The target was a PRC-barrel domain-containing protein from Sorangium cellulosum, possibly just one domain of it. The site was a group of strands with neighbouring loops and short helices, a surface that mixed hydrophobic side chains, charges and exposed backbone. The binder was a nanobody of 123 residues.

The target sequence: MRLTYEQDVRGHSVVDAEGSVIGEVEQLYLDSESMRLAGLRIKLRSEAAEVLGVQHGLFRAGFLDVPAEAIQSLGQAVVLRIQARTLLTPPVSGRPGSPS

The starting nanobody: QVQLVESGGGLVQAGGSLRLSCAASESLSSLGTMGWFRQAPGPEREFVATIFLRLDITYYRNSVKGRFTISRDNAKNTVYLQMNNMKPEDTAVYYCAASRVNRFDPPEDYDYWGQGTQVTVSS

Modelled complex:
Amino acid sequence: MRLTYEQDVRGHSVVDAEGSVIGEVEQLYLDSESMRLAGLRIKLRSEAAEVLGVQHGLFRAGFLDVPAEAIQSLGQAVVLRIQARTLLTPPVSGRPGSPS
Amino acid sequence: QVQLVESGGGLVQAGGSLRLSCAASESLSSLGTMGWFRQAPGPEREFVATIFLRLDITYYRNSVKGRFTISRDNAKNTVYLQMNNMKPEDTAVYYCAASRVNRFDPPEDYDYWGQGTQVTVSS
């Protein structure tokens, strides 16, 4: 289900707890029973998307989902309660001495 | 390639409890989200619960909220689904799924899947 709130927030910058811009809102997830925000999908900036894809070996890593509990505010920008590095999974292990 | 192995399925009477386990072949620290999906007769896998591992935040399908709890044991690389007050409509094959990036509830967003474990709730 789509609500007018998605139209007001979609495309807004997403900023982590330290003020770093990590991307922009692509989509909202709403709980269809409570009509409350469940989370949002972030379209990552090119640099972040590339690092995330390389770190995880996935070509489809351009989007990152966050639950509503990780969101501090939804205003002119979307502010997260957490730092961007908490959202990025460490490099996959298994290659000793790999540069990174 | 992350391998996932579910266990703990079986037969339980309505109102009963069952605990599912999903062991991952690598550290949970290498994953963004893990979750549980289920499939009753029919083509669609239905979201049940997910945990955003690095955030320690859980999210549940509304029909199981308050009855099911997802949790994890990092030392065992395992995620659990505690299912209480079970109902006949909970009968399904339960699948564990994982993604290296944070994903919410669509099954097509998850890259790694277990083979499933049958859960049957009798009246």

Residues are numbered sequentially along each chain, without an antibody numbering scheme. Every structure and outcome here was computed, and no binding was measured in the laboratory.

At the start, the binder's CDR2 residues F52, L55 and I57 gathered around target P67. In CDR3, N102, R103 and F104 ran along the target strand from F63 to D65, and D109 paired with target R41. A script chose the edits, and each trial was compared with the best design up to that point, the reference.

The first trial was R100->F in CDR3, and the modelled interaction got stronger. The arginine had lain against target V92, with a backbone hydrogen bond to T89. Phenylalanine gave those up and settled against target H56, while the neighbouring binder V101 reached target L64. A flat ring plausibly suited the histidine well enough to repay the loss. This design became the reference.

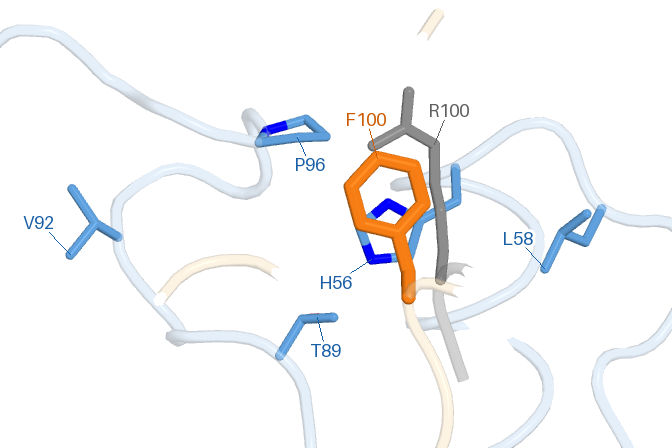
R100->F near target H56, T89 and V92, with the old side chain in gray, the new one in orange and target residues in blue. Only one of the repeated predictions is pictured each time, with dashes for its possible hydrogen bonds; a bond that most other predictions lack is treated as absent in the text.

Trial 2 made D109->N, also in CDR3, which left the modelled interaction much weaker. The aspartate had formed a salt bridge with target R41, though it also sat near the like charge of target D65. Asparagine, similar in shape but neutral, removed that repulsion and still hydrogen bonded to R41. The charge pairing was apparently worth far more than the relief, and D109 stayed.

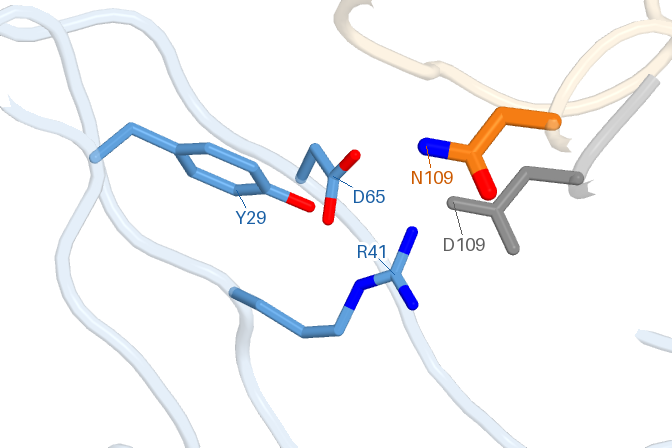
D109->N beside target Y29, R41 and D65.

Trial 3 combined E26->N in CDR1, F52->Y and I57->W in CDR2, and D111->E in CDR3. The modelled interaction weakened sharply, and the nanobody could no longer be placed with confidence. Binder E26 had made no steady contact and D111 had only grazed target L58, but F52 and I57 had both rested on target P67. Larger side chains may have crowded that proline, although no single edit could be blamed.

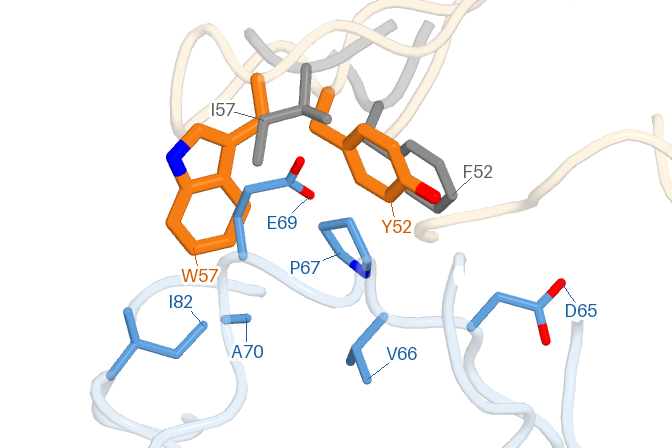
I57->W and F52->Y around target V66, P67 and E69.

In trial 4, S29->G and G32->M in CDR1 came with F100->Y and P106->I in CDR3, and together they strengthened the modelled interaction. Methionine reached target L87, a hydrophobic partner the glycine had not engaged. Tyrosine kept a ring against target H56, isoleucine began to brush target Y29, and binder position 29 stayed at the fringe, near target P90. Added nonpolar contact was a reasonable explanation, but the credit belonged to the group. All four edits were carried forward.

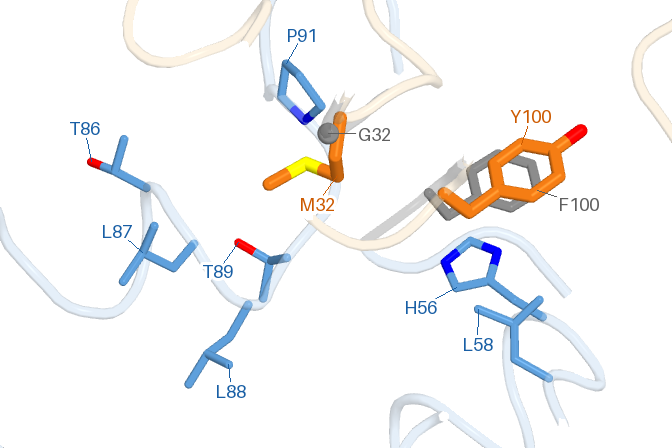
F100->Y and G32->M with target H56, L58 and L87.

Trial 5 brought D105->R and D111->N, both in CDR3, and the result was a stronger modelled interaction. Aspartate 105 had made no steady contact, whereas arginine lay against target Y29 and hydrogen bonded to the backbone of L30. Its long chain and polar tip could serve a ring and a backbone carbonyl at once. Binder position 111 merely shifted from grazing target L58 to grazing F59.

Elsewhere, binder F52 gained target V66, and binder R103 came to rest on target F63, clear of the positive charge of R41. There were losses too, including binder F104's contact with target P67. The arginine was the more visible contributor, but the edits were not separated, and both entered the reference.

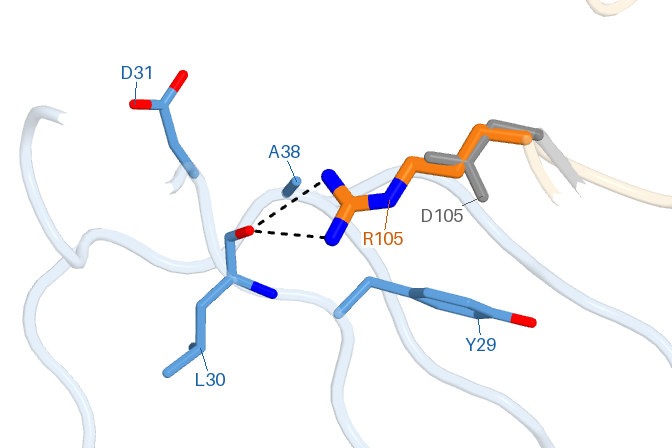
D105->R beside target Y29, L30 and D31.

With R54->S in CDR2 and R105->D in CDR3, trial 6 gave a far weaker modelled interaction. Binder R54 had only skimmed target R85, T86 and T89, and serine actually made a hydrogen bond to the T86 backbone. Aspartate at 105, however, lost the bond to target L30 and scarcely reached Y29. Binder F52 left target V66, and binder R103 slipped off target F63 and back toward R41. This fitted a useful role for R105, though the serine may have contributed.

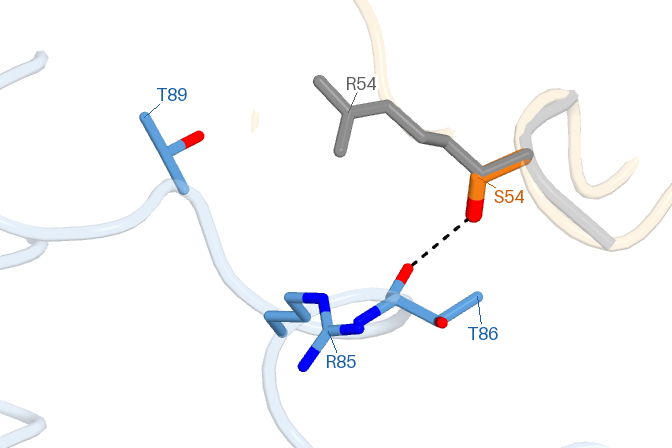
R54->S next to target R85, T86 and T89.

Trial 7 restored two starting residues in CDR3, with I106->P and N111->D. The modelled interaction became much weaker. In the reference, isoleucine had sat against target Y29; proline made no steady contact, and binder R105 lost its packing on that ring too. Position 111 remained peripheral, and the binder's contacts with target V66 and F63 disappeared. Keeping R105 was evidently not enough, perhaps because proline constrained the loop beside it or because the returning negative charge disturbed it.

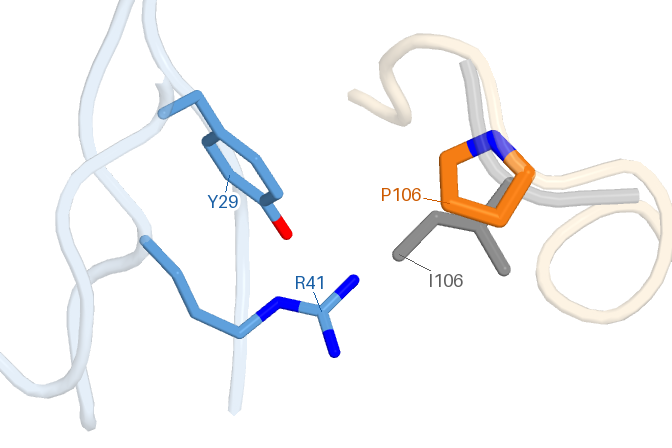
I106->P near target Y29 and R41.

Trial 8 tested Y112->L, at the end of CDR3, and the modelled interaction was essentially unchanged. The tyrosine had only brushed target F59, and leucine had no steady partner. So marginal a contact seemed to be dispensable, but with nothing gained the reference kept its tyrosine.

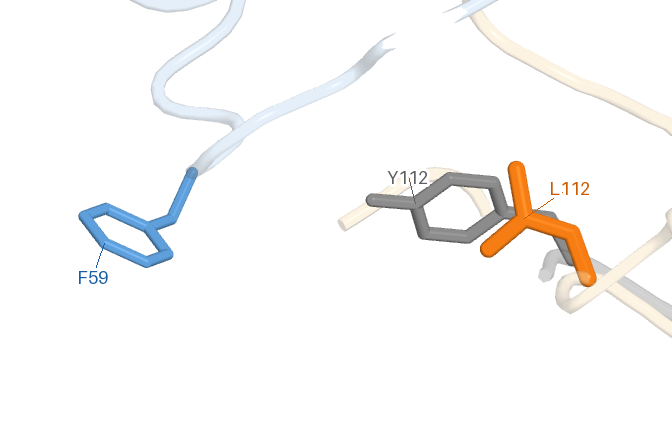
Y112->L beside target F59.

Trial 9 changed one CDR2 residue, F52->L. The modelled interaction fell off steeply, leaving no reliable binding pose. The phenylalanine had covered target V66 and P67. Leucine is also hydrophobic, but smaller and branched, so this spot probably needed the reach and flat face of a ring, which stacks well on proline.

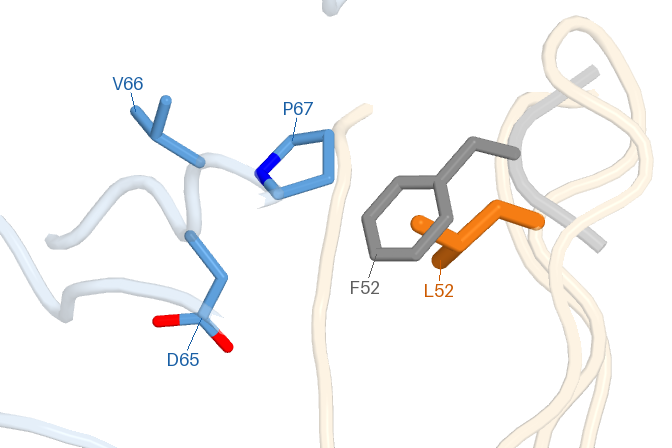
F52->L at target D65, V66 and P67.

F52->Y and L55->E, both in CDR2, made up trial 10, and greatly weakened the modelled interaction. No dependable pose emerged in which to read new contacts. Binder L55 had lain between target P67 and I82, a nonpolar setting where a carboxylate would be costly to bury. Tyrosine kept the ring at 52 but added a hydroxyl near the same patch. Either could have been responsible.

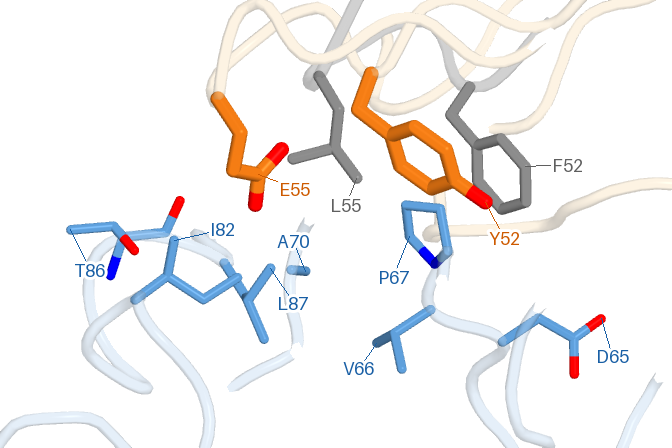
L55->E and F52->Y among target V66, P67 and I82.

Trial 11 paired F104->Y with D109->S in CDR3. A much weaker modelled interaction followed, with the nanobody's position uncertain. Binder F104 had nestled against target Y29, A38 and D65, while D109 had held R41 and touched F63. Serine could not make that salt bridge, which echoed trial 2, but the tyrosine's share in the loss was unknown.

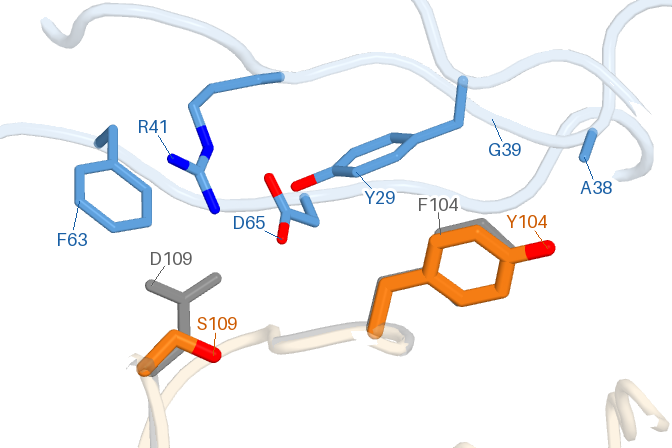
F104->Y and D109->S, laid onto the reference pose, with target Y29, A38, R41 and D65.

Trial 12 introduced F52->Q and L55->N in CDR2, along with N102->L and R103->I in CDR3. The modelled interaction was far weaker, and no trustworthy pose was found. The CDR2 edits put polar amides where hydrophobic groups had covered target P67. The CDR3 edits did the reverse, removing polar side chains where the binder had hydrogen bonded to the backbone of target D65 and F63. Both regions probably received unsuitable chemistry, though their effects could not be told apart.

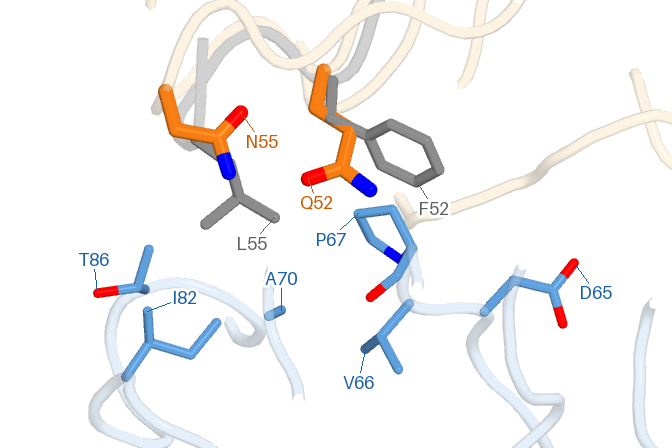
L55->N and F52->Q, superimposed on the reference pose, near target V66, P67 and I82.

In trial 13, the CDR3 edits F104->Y and R105->Y made the modelled interaction substantially weaker. Tyrosine 104 retained the phenylalanine's contacts and added a hydrogen bond to the backbone of target A38. Tyrosine 105 still lay on target Y29 but lacked the arginine's bond to L30. Once more binder F52 lost target V66, and binder R103 moved from target F63 toward R41. The contacts pointed more to position 105 than to 104, and suggested that covering Y29 was only part of the arginine's job.

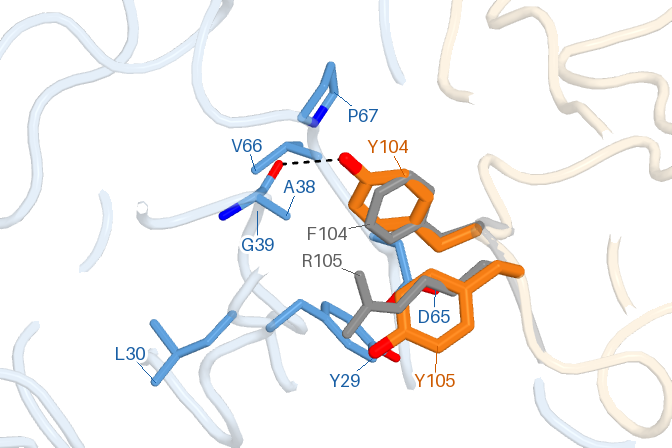
F104->Y and R105->Y with target Y29, L30, A38 and D65.

Trial 14 took F52->T in CDR2 together with Y112->N in CDR3, and the modelled interaction weakened so much that the pose was unresolved. Threonine was presumably too short to replace the ring over target V66 and P67. Since binder Y112 had hardly touched target F59 and had tolerated leucine, position 52 was the likelier cause.

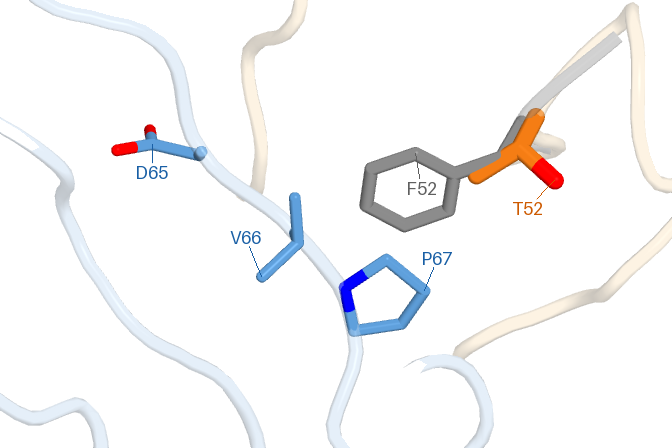
F52->T, placed on the reference pose, beside target V66 and P67.

Trial 15 made F52->Y, R54->K and Y59->R in CDR2, plus Y100->L in CDR3. Here the modelled interaction was markedly weaker, with no convincing placement of the binder. Lysine was a conservative change at a peripheral position, but the other edits altered the rings that had met target P67, A38 and H56. Tyrosine at 52 had now appeared in three designs that lost their pose, always in company, so the case against it remained circumstantial.

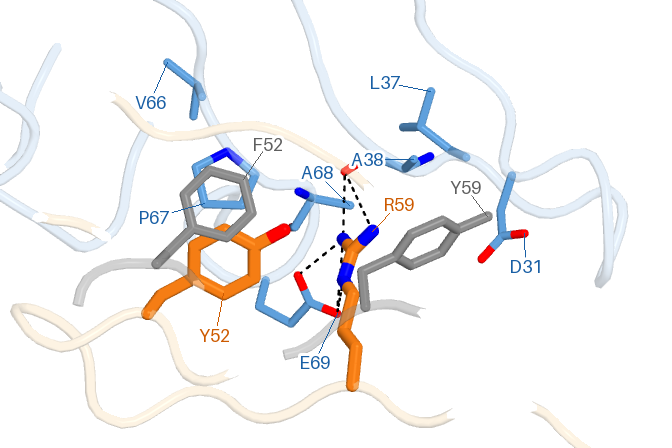
Y59->R and F52->Y near target A38, V66 and P67.

The single CDR3 edit F104->I, in trial 16, weakened the modelled interaction severely and left the pose undefined. The phenylalanine had fitted among target Y29, A38 and D65, with its backbone hydrogen bonded to D65. Isoleucine, shorter and branched close to the backbone, probably could not fill that space in the same way. Tyrosine had preserved those contacts in trial 13, which also argued for an aromatic shape.

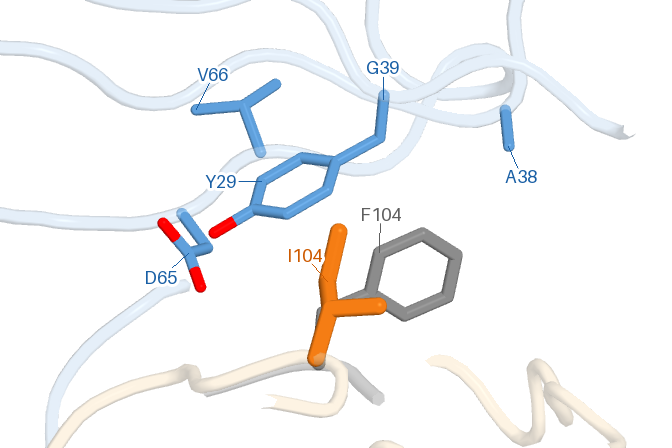
F104->I among target Y29, A38 and D65.

Trial 17 applied Y100->V and R105->G in CDR3, for a considerably weaker modelled interaction. Valine still touched target H56 but lost the backbone hydrogen bond that the tyrosine made to it in the reference. Glycine abandoned both target Y29 and L30. Although binder F104 regained target G39 and P67, the contacts with V66 and F63 went, as they had whenever R105 was replaced. The loop may have depended on that arginine for its seating, but the valine's effect was not isolated.

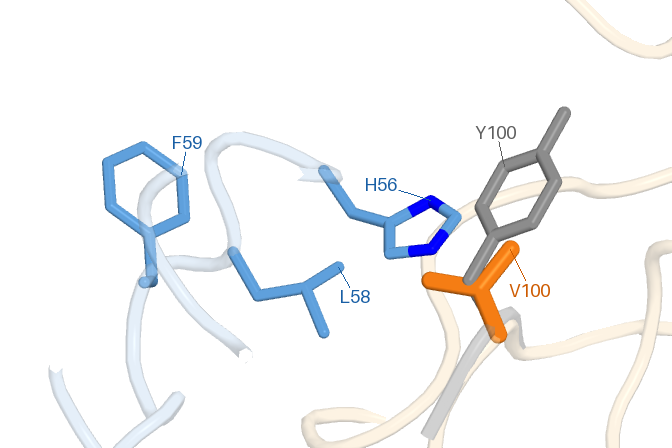
Y100->V with target H56, L58 and F59.

The best design overall was the one from trial 5, carrying S29->G, G32->M, R100->Y, D105->R, P106->I and D111->N. Its modelled interaction was far stronger than that of the starting nanobody, and its interface was predicted with confidence.

Its sequence: QVQLVESGGGLVQAGGSLRLSCAASESLGSLMTMGWFRQAPGPEREFVATIFLRLDITYYRNSVKGRFTISRDNAKNTVYLQMNNMKPEDTAVYYCAASYVNRFRIPEDYNYWGQGTQVTVSS

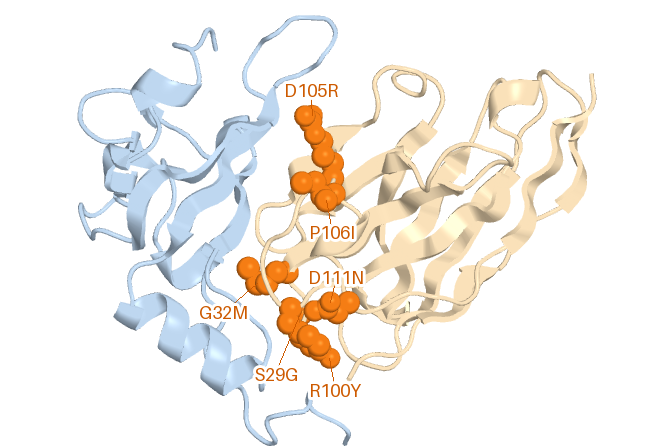
The final complex, with the target in pale blue, the binder in pale orange and the side chains that differ from the start as orange spheres.

What, then, did this target want from a binder? The predictions favored phenylalanine at binder 52 over target V66 and P67, flanked by hydrophobic L55 and I57, and another ring at binder 104 among target Y29, A38 and D65. They favored a negative charge at binder 109 facing target R41, and an aromatic residue at binder 100 against target H56. On evidence from combined edits, they also favored arginine at binder 105 to reach target Y29 and the L30 backbone, isoleucine beside it at 106, and methionine at 32 on target L87. Binder N102 and R103 held the target strand through hydrogen bonds, while framework N62 and K65 met target D31, though none was tested alone.

The changes to avoid, by these predictions, were swapping the rings at binder 52 or 104 for aliphatic side chains and neutralising D109. Designs that replaced R105 or put polar groups against target P67 also fared poorly, always with other edits present. Only at the rim, at binder 112, did a substitution make little predicted difference.